# Nanobody variants against an ABM domain-containing protein

The target was an ABM domain-containing protein: MNNIYVTMAVLKAKEGKREKLLEELLKLIDPTRSEDGCLEYILFENKTENNTFYMREAFKDLNAFKMHGATTHFKNFAVQIDELMSEPIQLIELAQVSH

The starting nanobody, numbered sequentially along its chain, was: EVQLVESGGGLVQPGGSLRLSCAASGFLLDGYAMAWYRQAPGKGRELVAGILIYGYTYYADSVKGRFTISRDNAKNTLYLQMNSLRPEDTAVYYCAAANSSIDWEVSSFDYWGQGTLVTVSS

Computed backbone of the complex, before any changes:
């Protein structure tokens, strides 16, 4: 329980690529939630800054998070990032402070 | 004490290859986001390649398809394989590690090496 690995990933679409990025991010939801080590995987869009998405992610431990990066569904998304995103993935590691 | 020590730089002809190494001590690099930055004369440091904890890799457009970032956790070492080198790749290359949040800004990296010089010229 104290090994749970929690992040917020920031994903910013290129101008004109919002809908395609959203489509590709939505494709990740079910396969990622089916990973043995995935505890949460929830997509948000910034209400005031169009084209900016946040994926709130929680995995059983750091190793489960690393294994997520090796999945076919993540790799299929990752090869499209240069076309769809204006910046590389930003990652914010989070510590739970409420229970 | 945390240290990052780069090696493998040198003089190489256009079209050649080099492999840079960054040996980490005082911490295990598999828990960190790692990056290579470079600084050409008269310029700021620019991101060349990065690797997140879960294995996502990023490459600057200018090096994509030519450079490969990787790490060997058993040796606690980060690598940059540089192929098809061009004169524009001439720079001091820096290894960097970030402990927590990463937005790929220089200020987000907690640890830096001293750099290794790569010179590409005929």
């Amino acid at each position: 329980m104290n090994n749970i690995y929690v992040t917020m990933a920031v994903l910013k679409a290129k101008e004109g690529k919002r809908e395609k990025l959203l489509e590709e991010l939505l494709k990740l939801i079910d396969p990622t939630r089916s990973e043995d080590g995935c505890l949460e995987y929830i997509l948000f869009e910034n209400k005031t800054e169009n084209n900016t998405f946040y994926m709130r992610e929680a995995f059983k431990d750091l190793n489960a998070f690393k294994m997520h990066g090796a999945t076919t569904h993540f790799k299929n998304f990752a090869v499209q990032i240069d076309e769809l995103m204006s910046e590389p993935i930003q990652l914010i590691e989070l510590a739970q402070v409420s229970h | 004490e945390v240290q990052l020590v780069e090696s493998g730089g040198g003089l190489v002809q256009p079209g050649g290859s080099l492999r840079l190494s960054c040996a980490a001590s005082g911490f295990l690099l598999d828990g960190y986001a790692m990056a290579w930055y470079r600084q050409a004369p008269g310029k700021g440091r620019e991101l060349v390649a990065g690797i997140l904890i879960y294995g996502y890799t990023y490459y600057a457009d200018s090096v994509k398809g030519r450079f490969t970032i990787s790490r060997d956790n058993a040796k606690n070492t980060l690598y940059l394989q540089m192929n098809s080198l061009r004169p524009e790749d001439t720079a001091v290359y820096y290894c960097a590690a970030a402990n927590s949040s990463i937005d790929w800004e220089v200020s987000s990296f907690d640890y830096w090496g001293q750099g290794t010089l790569v010179t590409v010229s005929s």

All structures and binding outcomes described here were computed, not measured.

## Step 1: Tyr58→Lys

The Tyr58→Lys variant was predicted to be a weaker binder than the starting design. In the binder's CDR2, Tyr58 had rested against target Pro88, and with lysine no reliable binding pose emerged. An aromatic face suits a proline ring, and a flexible, charged chain was probably a poor substitute.

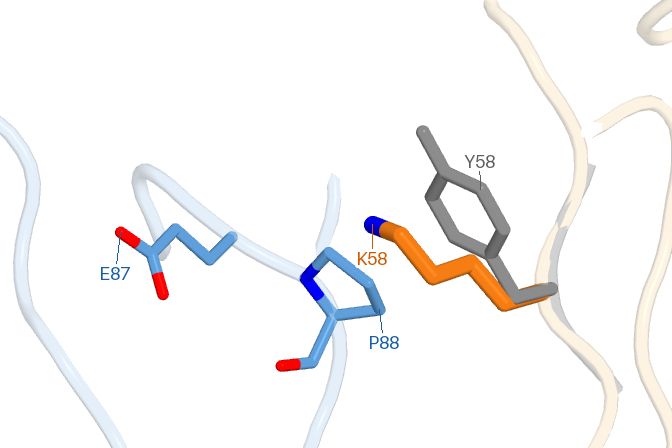
Tyr58→Lys overlaid on the earlier pose, with the old side chain in gray, the new one in orange, and target Glu87 and Pro88 in blue. Each close-up shows one of several predicted models, with close polar atoms joined by dashes; the text follows the consensus of the predictions, so the two can differ.

## Step 2: Tyr56→Trp

Set against the starting design, the Tyr56→Trp variant bound more weakly in the prediction. Tyr56 in CDR2 had lain against a nonpolar patch formed by target Phe74, Ile81, Pro88 and Ile89. Tryptophan kept the aromatic character, but the variant could not be placed with confidence, leaving no contacts to explain the loss.

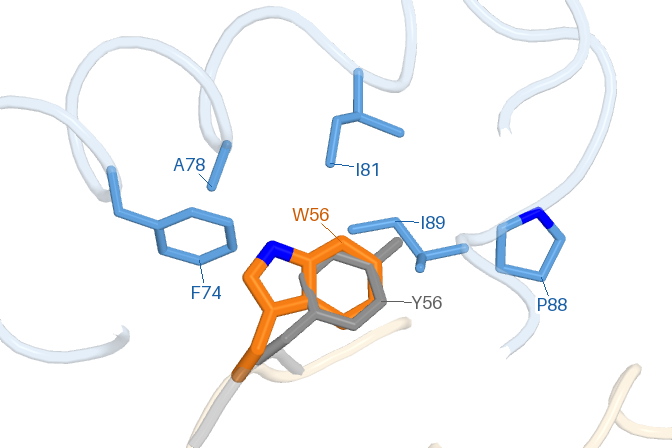
Tyr56→Trp overlaid on the earlier pose, among target Phe74, Ala78, Ile81, Pro88 and Ile89.

## Step 3: Ile53→Pro

Ile53→Pro was predicted to reduce affinity, so the starting design remained the current lead. Ile53 in CDR2 had nestled against target Tyr5 and Leu62, whereas the proline variant had no dependable pose. Proline offers less nonpolar reach and restricts the backbone, and either effect could have mattered.

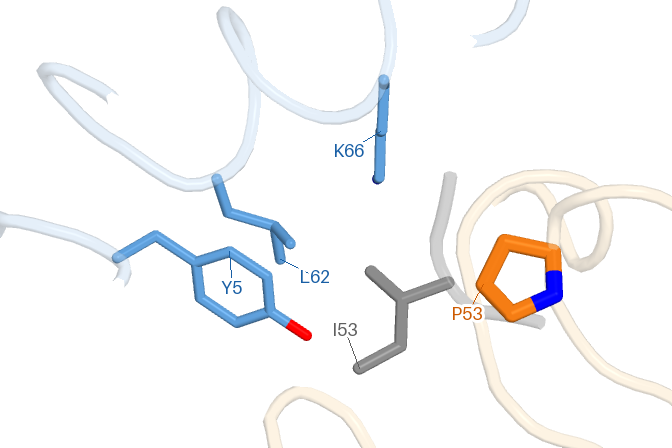
Ile53→Pro beside target Tyr5, Leu62 and Lys66.

## Step 4: Asp103→Asn

Asp103→Asn was a winner for predicted binding, and the variant became the current lead. This CDR3 residue sat against target Gln90 both before and after, so the contact alone did not explain the gain. Asparagine is nearly the same size as aspartate, which suggested that a neutral amide suited the spot better than a negative charge.

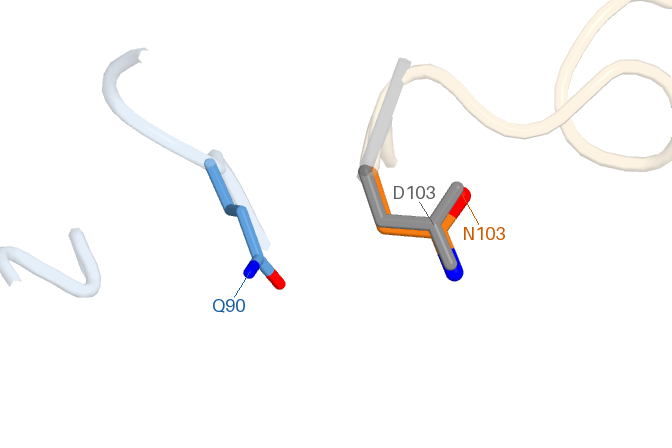
Asp103→Asn next to target Gln90.

## Step 5: Tyr58→Asn

The Tyr58→Asn variant was modelled as a far weaker binder than the current lead. The replacement removed the ring that had met target Pro88, and no convincing complex formed. A short, polar side chain presumably could not cover the proline as tyrosine had.

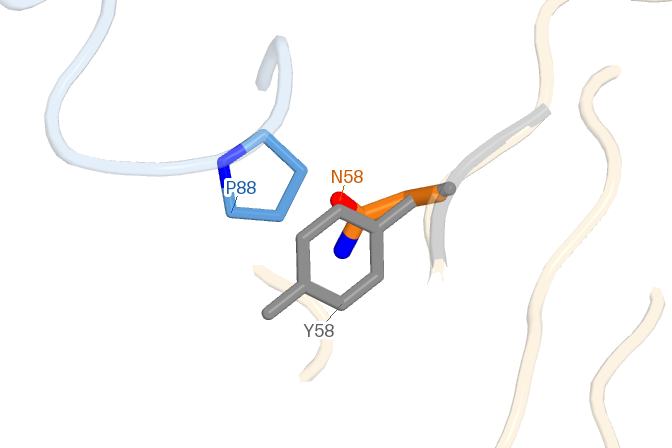
Tyr58→Asn overlaid on the earlier pose, next to target Pro88.

## Step 6: Tyr54→Phe/Ser101→Leu

With Tyr54→Phe/Ser101→Leu, computed binding was much weaker than in the current lead. Tyr54 in CDR2 had fitted against target Phe65, His68, Gly69 and Phe74. In the lead's CDR3, Ser101 touched target Ile92 and hydrogen-bonded to the backbone of Glu93.

The variant had no trustworthy pose. Each replacement removed a hydroxyl, and leucine also added bulk close to a target strand, but the loss could not be assigned to either one.

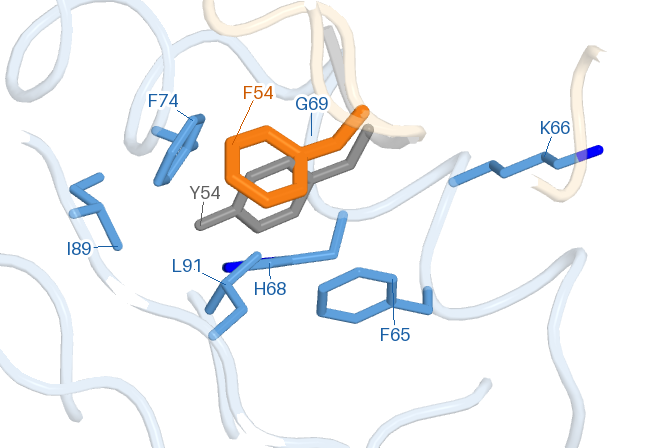
Tyr54→Phe among target residues including Phe65, His68, Gly69 and Phe74.

## Step 7: Tyr56→Met

Compared with the current lead, Tyr56→Met was expected to reduce affinity sharply. In that lead, Tyr56 contacted target Ile81, Pro88 and Ile89, while methionine left the binder's placement uncertain. Nonpolar character alone was apparently insufficient, perhaps because a flexible chain lacks the broad, rigid face of a ring.

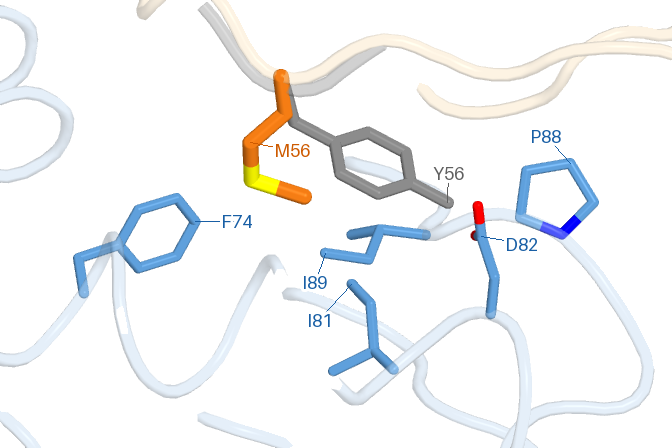
Tyr56→Met overlaid on the earlier pose, near target Phe74, Ile81, Asp82, Pro88 and Ile89.

## Step 8: Ser100→Arg/Ile102→Trp

Ser100→Arg/Ile102→Trp lost heavily to the current lead in predicted binding. In CDR3, Ser100 had only grazed target Glu93, while Ile102 had both leaned on target Leu91 and shared a backbone-to-backbone hydrogen bond with it.

Arginine could in principle pair with the glutamate, but no reliable complex emerged to show it. Both replacements added considerable bulk, and either might have kept the binder's backbone from approaching the target strand.

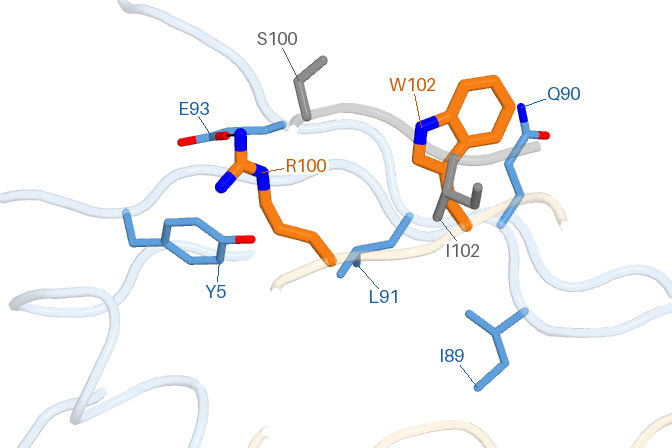
Ser100→Arg/Ile102→Trp near target Tyr5, Ile89, Gln90, Leu91 and Glu93.

## Step 9: Asn103→Pro

The Asn103→Pro variant was predicted to be a much poorer binder than the current lead. Asn103 had lain against target Gln90, and the variant found no settled pose. Proline removed the side-chain amide and may also have distorted CDR3 between Ile102 and Trp104, which were both hydrogen-bonded to the target backbone.

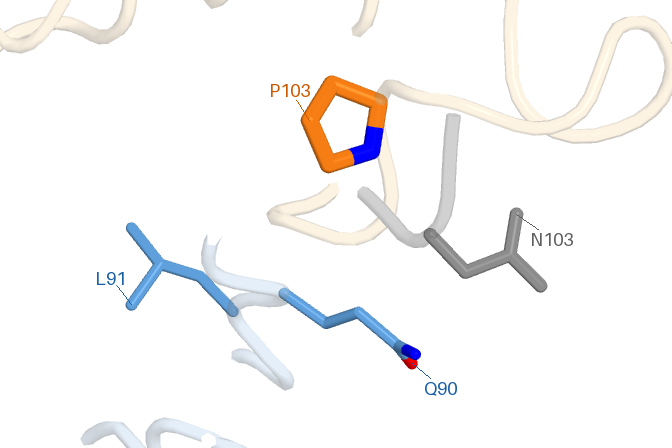
Asn103→Pro overlaid on the earlier pose, beside target Gln90 and Leu91.

## Step 10: Tyr58→Lys

Tyr58→Lys, now made alongside Asn103, gave far weaker modelled binding than the current lead. The ring facing target Pro88 was again gone, and the pose was again unreliable. The gain in CDR3 had evidently not made this CDR2 tyrosine dispensable.

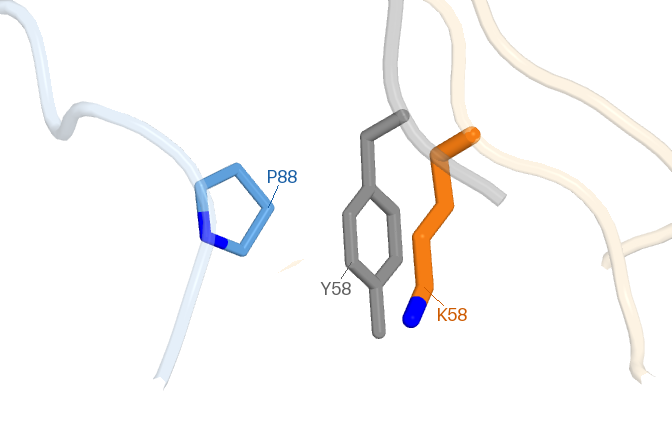
Tyr58→Lys beside target Pro88.

## Step 11: Ile53→Met/Tyr58→Glu

Ile53→Met/Tyr58→Glu was predicted to lower affinity greatly relative to the current lead. There, Ile53 met target Tyr5, Leu62 and Phe65, and Tyr58 covered target Pro88. The variant could not be positioned reliably. Losing the tyrosine ring fitted the earlier results at position 58, although methionine's share of the damage was unknown.

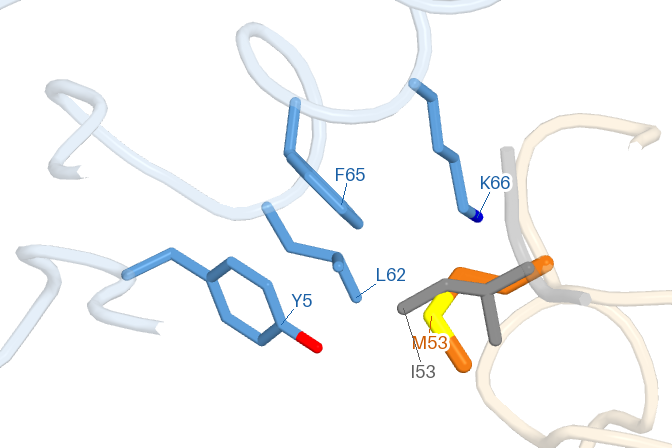
Ile53→Met overlaid on the earlier pose, among target Tyr5, Leu62, Phe65 and Lys66.

## Step 12: Asn103→Gln

Asn103→Gln was a loser for predicted binding, falling far behind the current lead. Where asparagine had sat against target Gln90, glutamine only brushed Gln90 and Ile92. Elsewhere in the binder, Ile53 lost contact with target Leu62, Ser101 lost its hydrogen bond to target Glu93, and Ile102 no longer rested on target Leu91.

Glutamine carries the same amide on a chain one methylene longer. That extra length seemed to disturb the seating of CDR3, with effects reaching CDR2.

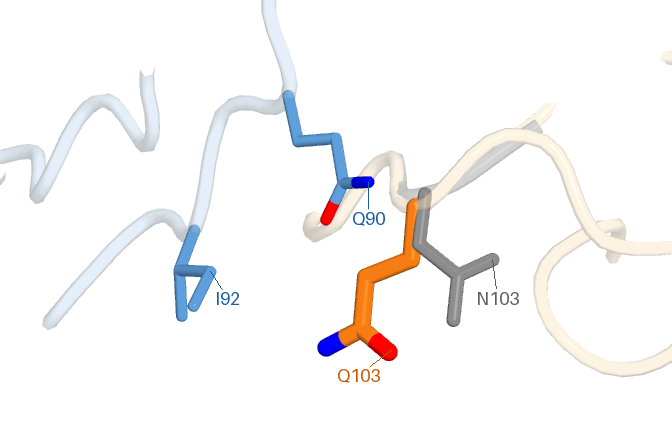
Asn103→Gln beside target Gln90 and Ile92.

## Step 13: Ser100→Asn/Asn103→Tyr

The Ser100→Asn/Asn103→Tyr variant was computed to be a far weaker binder than the current lead. Ser100 had made only glancing contact with target Glu93, and Asn103 had met target Gln90. No credible pose remained after the change. A size limit at position 103 would fit both this result and the glutamine one, but tyrosine was not tested alone.

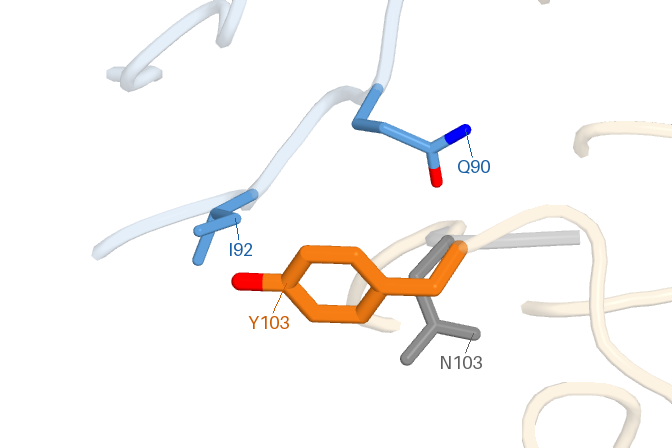
Asn103→Tyr beside target Gln90 and Ile92.

## Step 14: Tyr56→Trp/Ile102→Val

Against the current lead, the Tyr56→Trp/Ile102→Val variant bound more tightly in the prediction, and both replacements were carried forward. Trp56 kept the contacts with target Pro88 and Ile89, gave up Ile81, and reached Phe74 and Ala78. Val102 retained the backbone hydrogen bond with target Leu91 but lost the side-chain contact. The binder's framework Lys64 gained a salt bridge to target Glu83, while its Ile53 lost touch with target Leu62.

The larger ring plausibly spanned the patch between the target's helix and loop well. Yet Tyr56→Trp alone had lost in step 2, so any benefit may have depended on Asn103, Val102 or both. Valine was never tested separately, and the credit belonged to the pair.

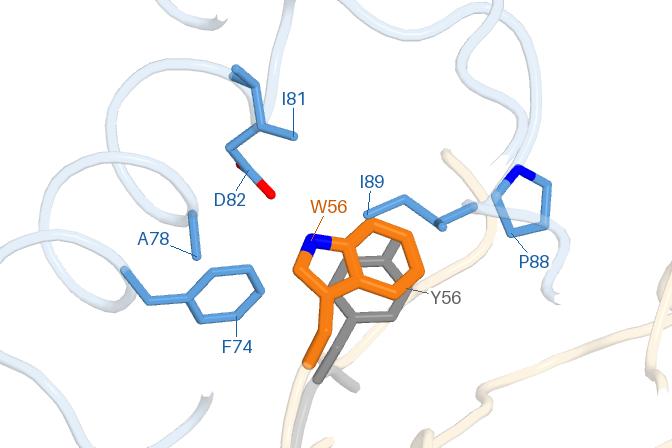
Tyr56→Trp among target Phe74, Ala78, Ile81, Asp82, Pro88 and Ile89.

## Step 15: Trp56→Arg/Asn103→Tyr

Trp56→Arg/Asn103→Tyr was expected to cut affinity severely compared with the new lead. Trp56 had covered target Phe74, Ala78, Pro88 and Ile89, and Asn103 had adjoined target Gln90. The variant gave no dependable complex. A charge on the nonpolar patch and a bulky ring at position 103 were both plausible causes.

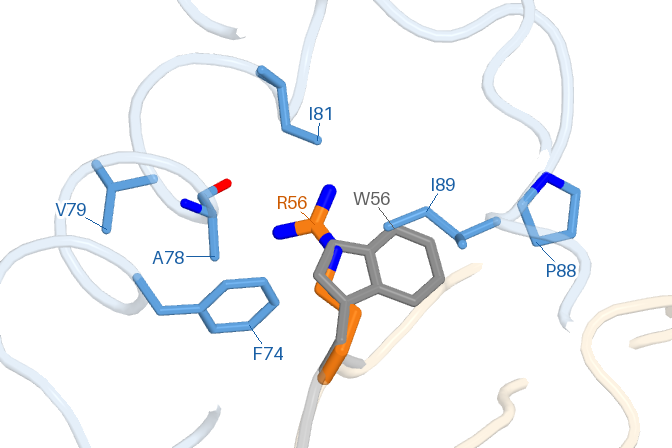
Trp56→Arg overlaid on the earlier pose, near target residues including Phe74, Ala78, Pro88 and Ile89.

## Step 16: Ser101→Ile

Ser101→Ile lost to the current lead by a wide margin in modelled binding. Ser101 had hydrogen-bonded to the backbone of target Glu93, and isoleucine left the pose unresolved. A branched nonpolar side chain cannot form that bond and may have crowded the strand. This suggested that leucine at the same position had contributed to the loss in step 6.

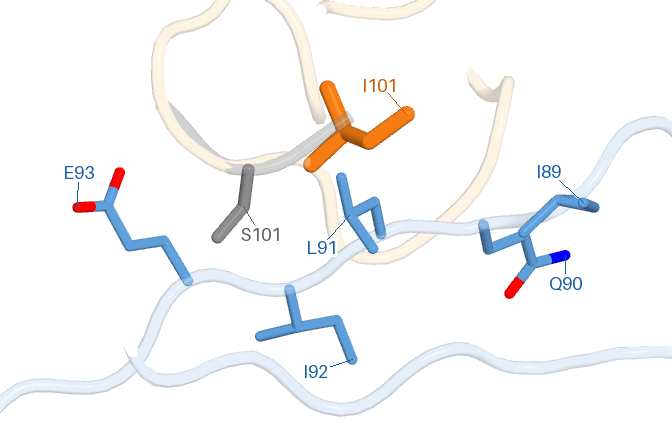
Ser101→Ile alongside target Ile89, Gln90, Leu91, Ile92 and Glu93.

## Step 17: Ile53→Leu

The Ile53→Leu variant was predicted to be a weaker binder than the current lead. Both side chains touched target Phe65, so the contacts did not account for the difference. The isomers branch at different carbons, and isoleucine's shape may simply have fitted better.

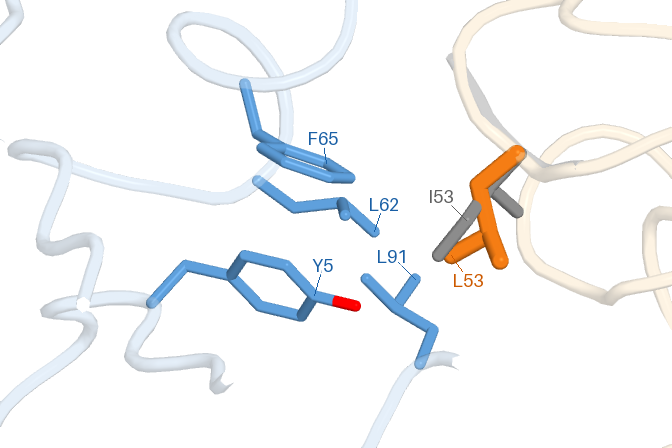
Ile53→Leu among target Tyr5, Leu62, Phe65 and Leu91.

## Step 18: Gly31→Asp

With Gly31→Asp, computed binding was tighter than in the current lead, and the replacement was kept. Gly31 in CDR1 had scarcely reached target Lys66, whereas aspartate formed a salt bridge with it and rested against target Leu62. The binder's Ile53 also regained contact with Leu62. Its Asp30 lost a backbone hydrogen bond to Lys66 but kept its salt bridge. The added charge pairing and closer fit against the helix probably outweighed that loss.

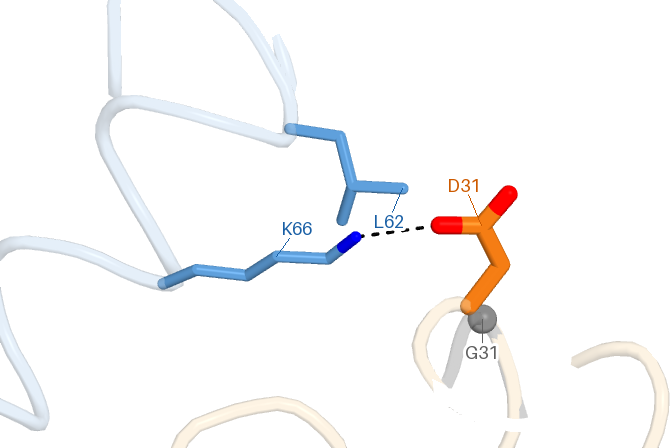
Gly31→Asp beside target Leu62 and Lys66.

## Gly31→Asp/Tyr56→Trp/Ile102→Val/Asp103→Asn

The best design overall combined the replacements from steps 4, 14 and 18. It ranked far above the starting nanobody in predicted binding, and its interface was modelled with confidence.

Its sequence was: EVQLVESGGGLVQPGGSLRLSCAASGFLLDDYAMAWYRQAPGKGRELVAGILIYGWTYYADSVKGRFTISRDNAKNTLYLQMNSLRPEDTAVYYCAAANSSVNWEVSSFDYWGQGTLVTVSS

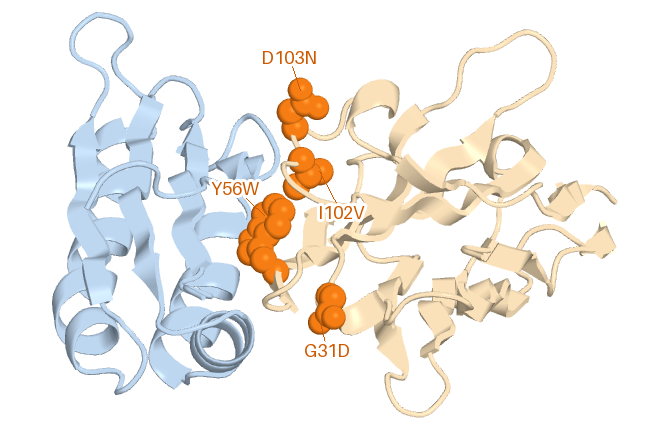
The whole final complex, with the target in pale blue, the binder in pale orange, and the side chains that differ from the start as orange spheres.

## What the target wants from a binder

The predictions favored an aromatic CDR2 over the target's nonpolar surface. Binder Tyr54 lay against target Phe65, His68, Gly69, Phe74 and Leu91, with binder Leu52 nearby on Ile89 and Leu91, though neither position was varied alone. Position 56 did best with a ring, and tryptophan came out ahead only alongside Val102 and Asn103. Tyrosine was preferred at 58, facing target Pro88, and isoleucine at 53, facing target Leu62 and Phe65.

Along the target strand from Gln90 to Glu93, the predictions favored compact CDR3 side chains and hydrogen bonds to the target backbone. Binder Ser101 bonded to Glu93, the backbone of Val102 paired with Leu91, and the short, neutral Asn103 lay against Gln90. The unchanged Trp104 completed this stretch by covering target Pro88 and bonding to the backbone of Ile89. Complementary charges rounded out the interface, with binder Asp30 and Asp31 at target Lys66 and binder Lys64 at target Glu83.

The predictions argued against nonaromatic residues at binder positions 56 and 58, proline at 53 or 103, bulky nonpolar side chains at 101, and residues longer than asparagine at 103. Large side chains at 100 and 102 also fared badly, though they were tried only together. Even the conservative Ile53→Leu and Asn103→Gln lowered predicted affinity, suggesting that this surface is selective for shape as well as chemistry.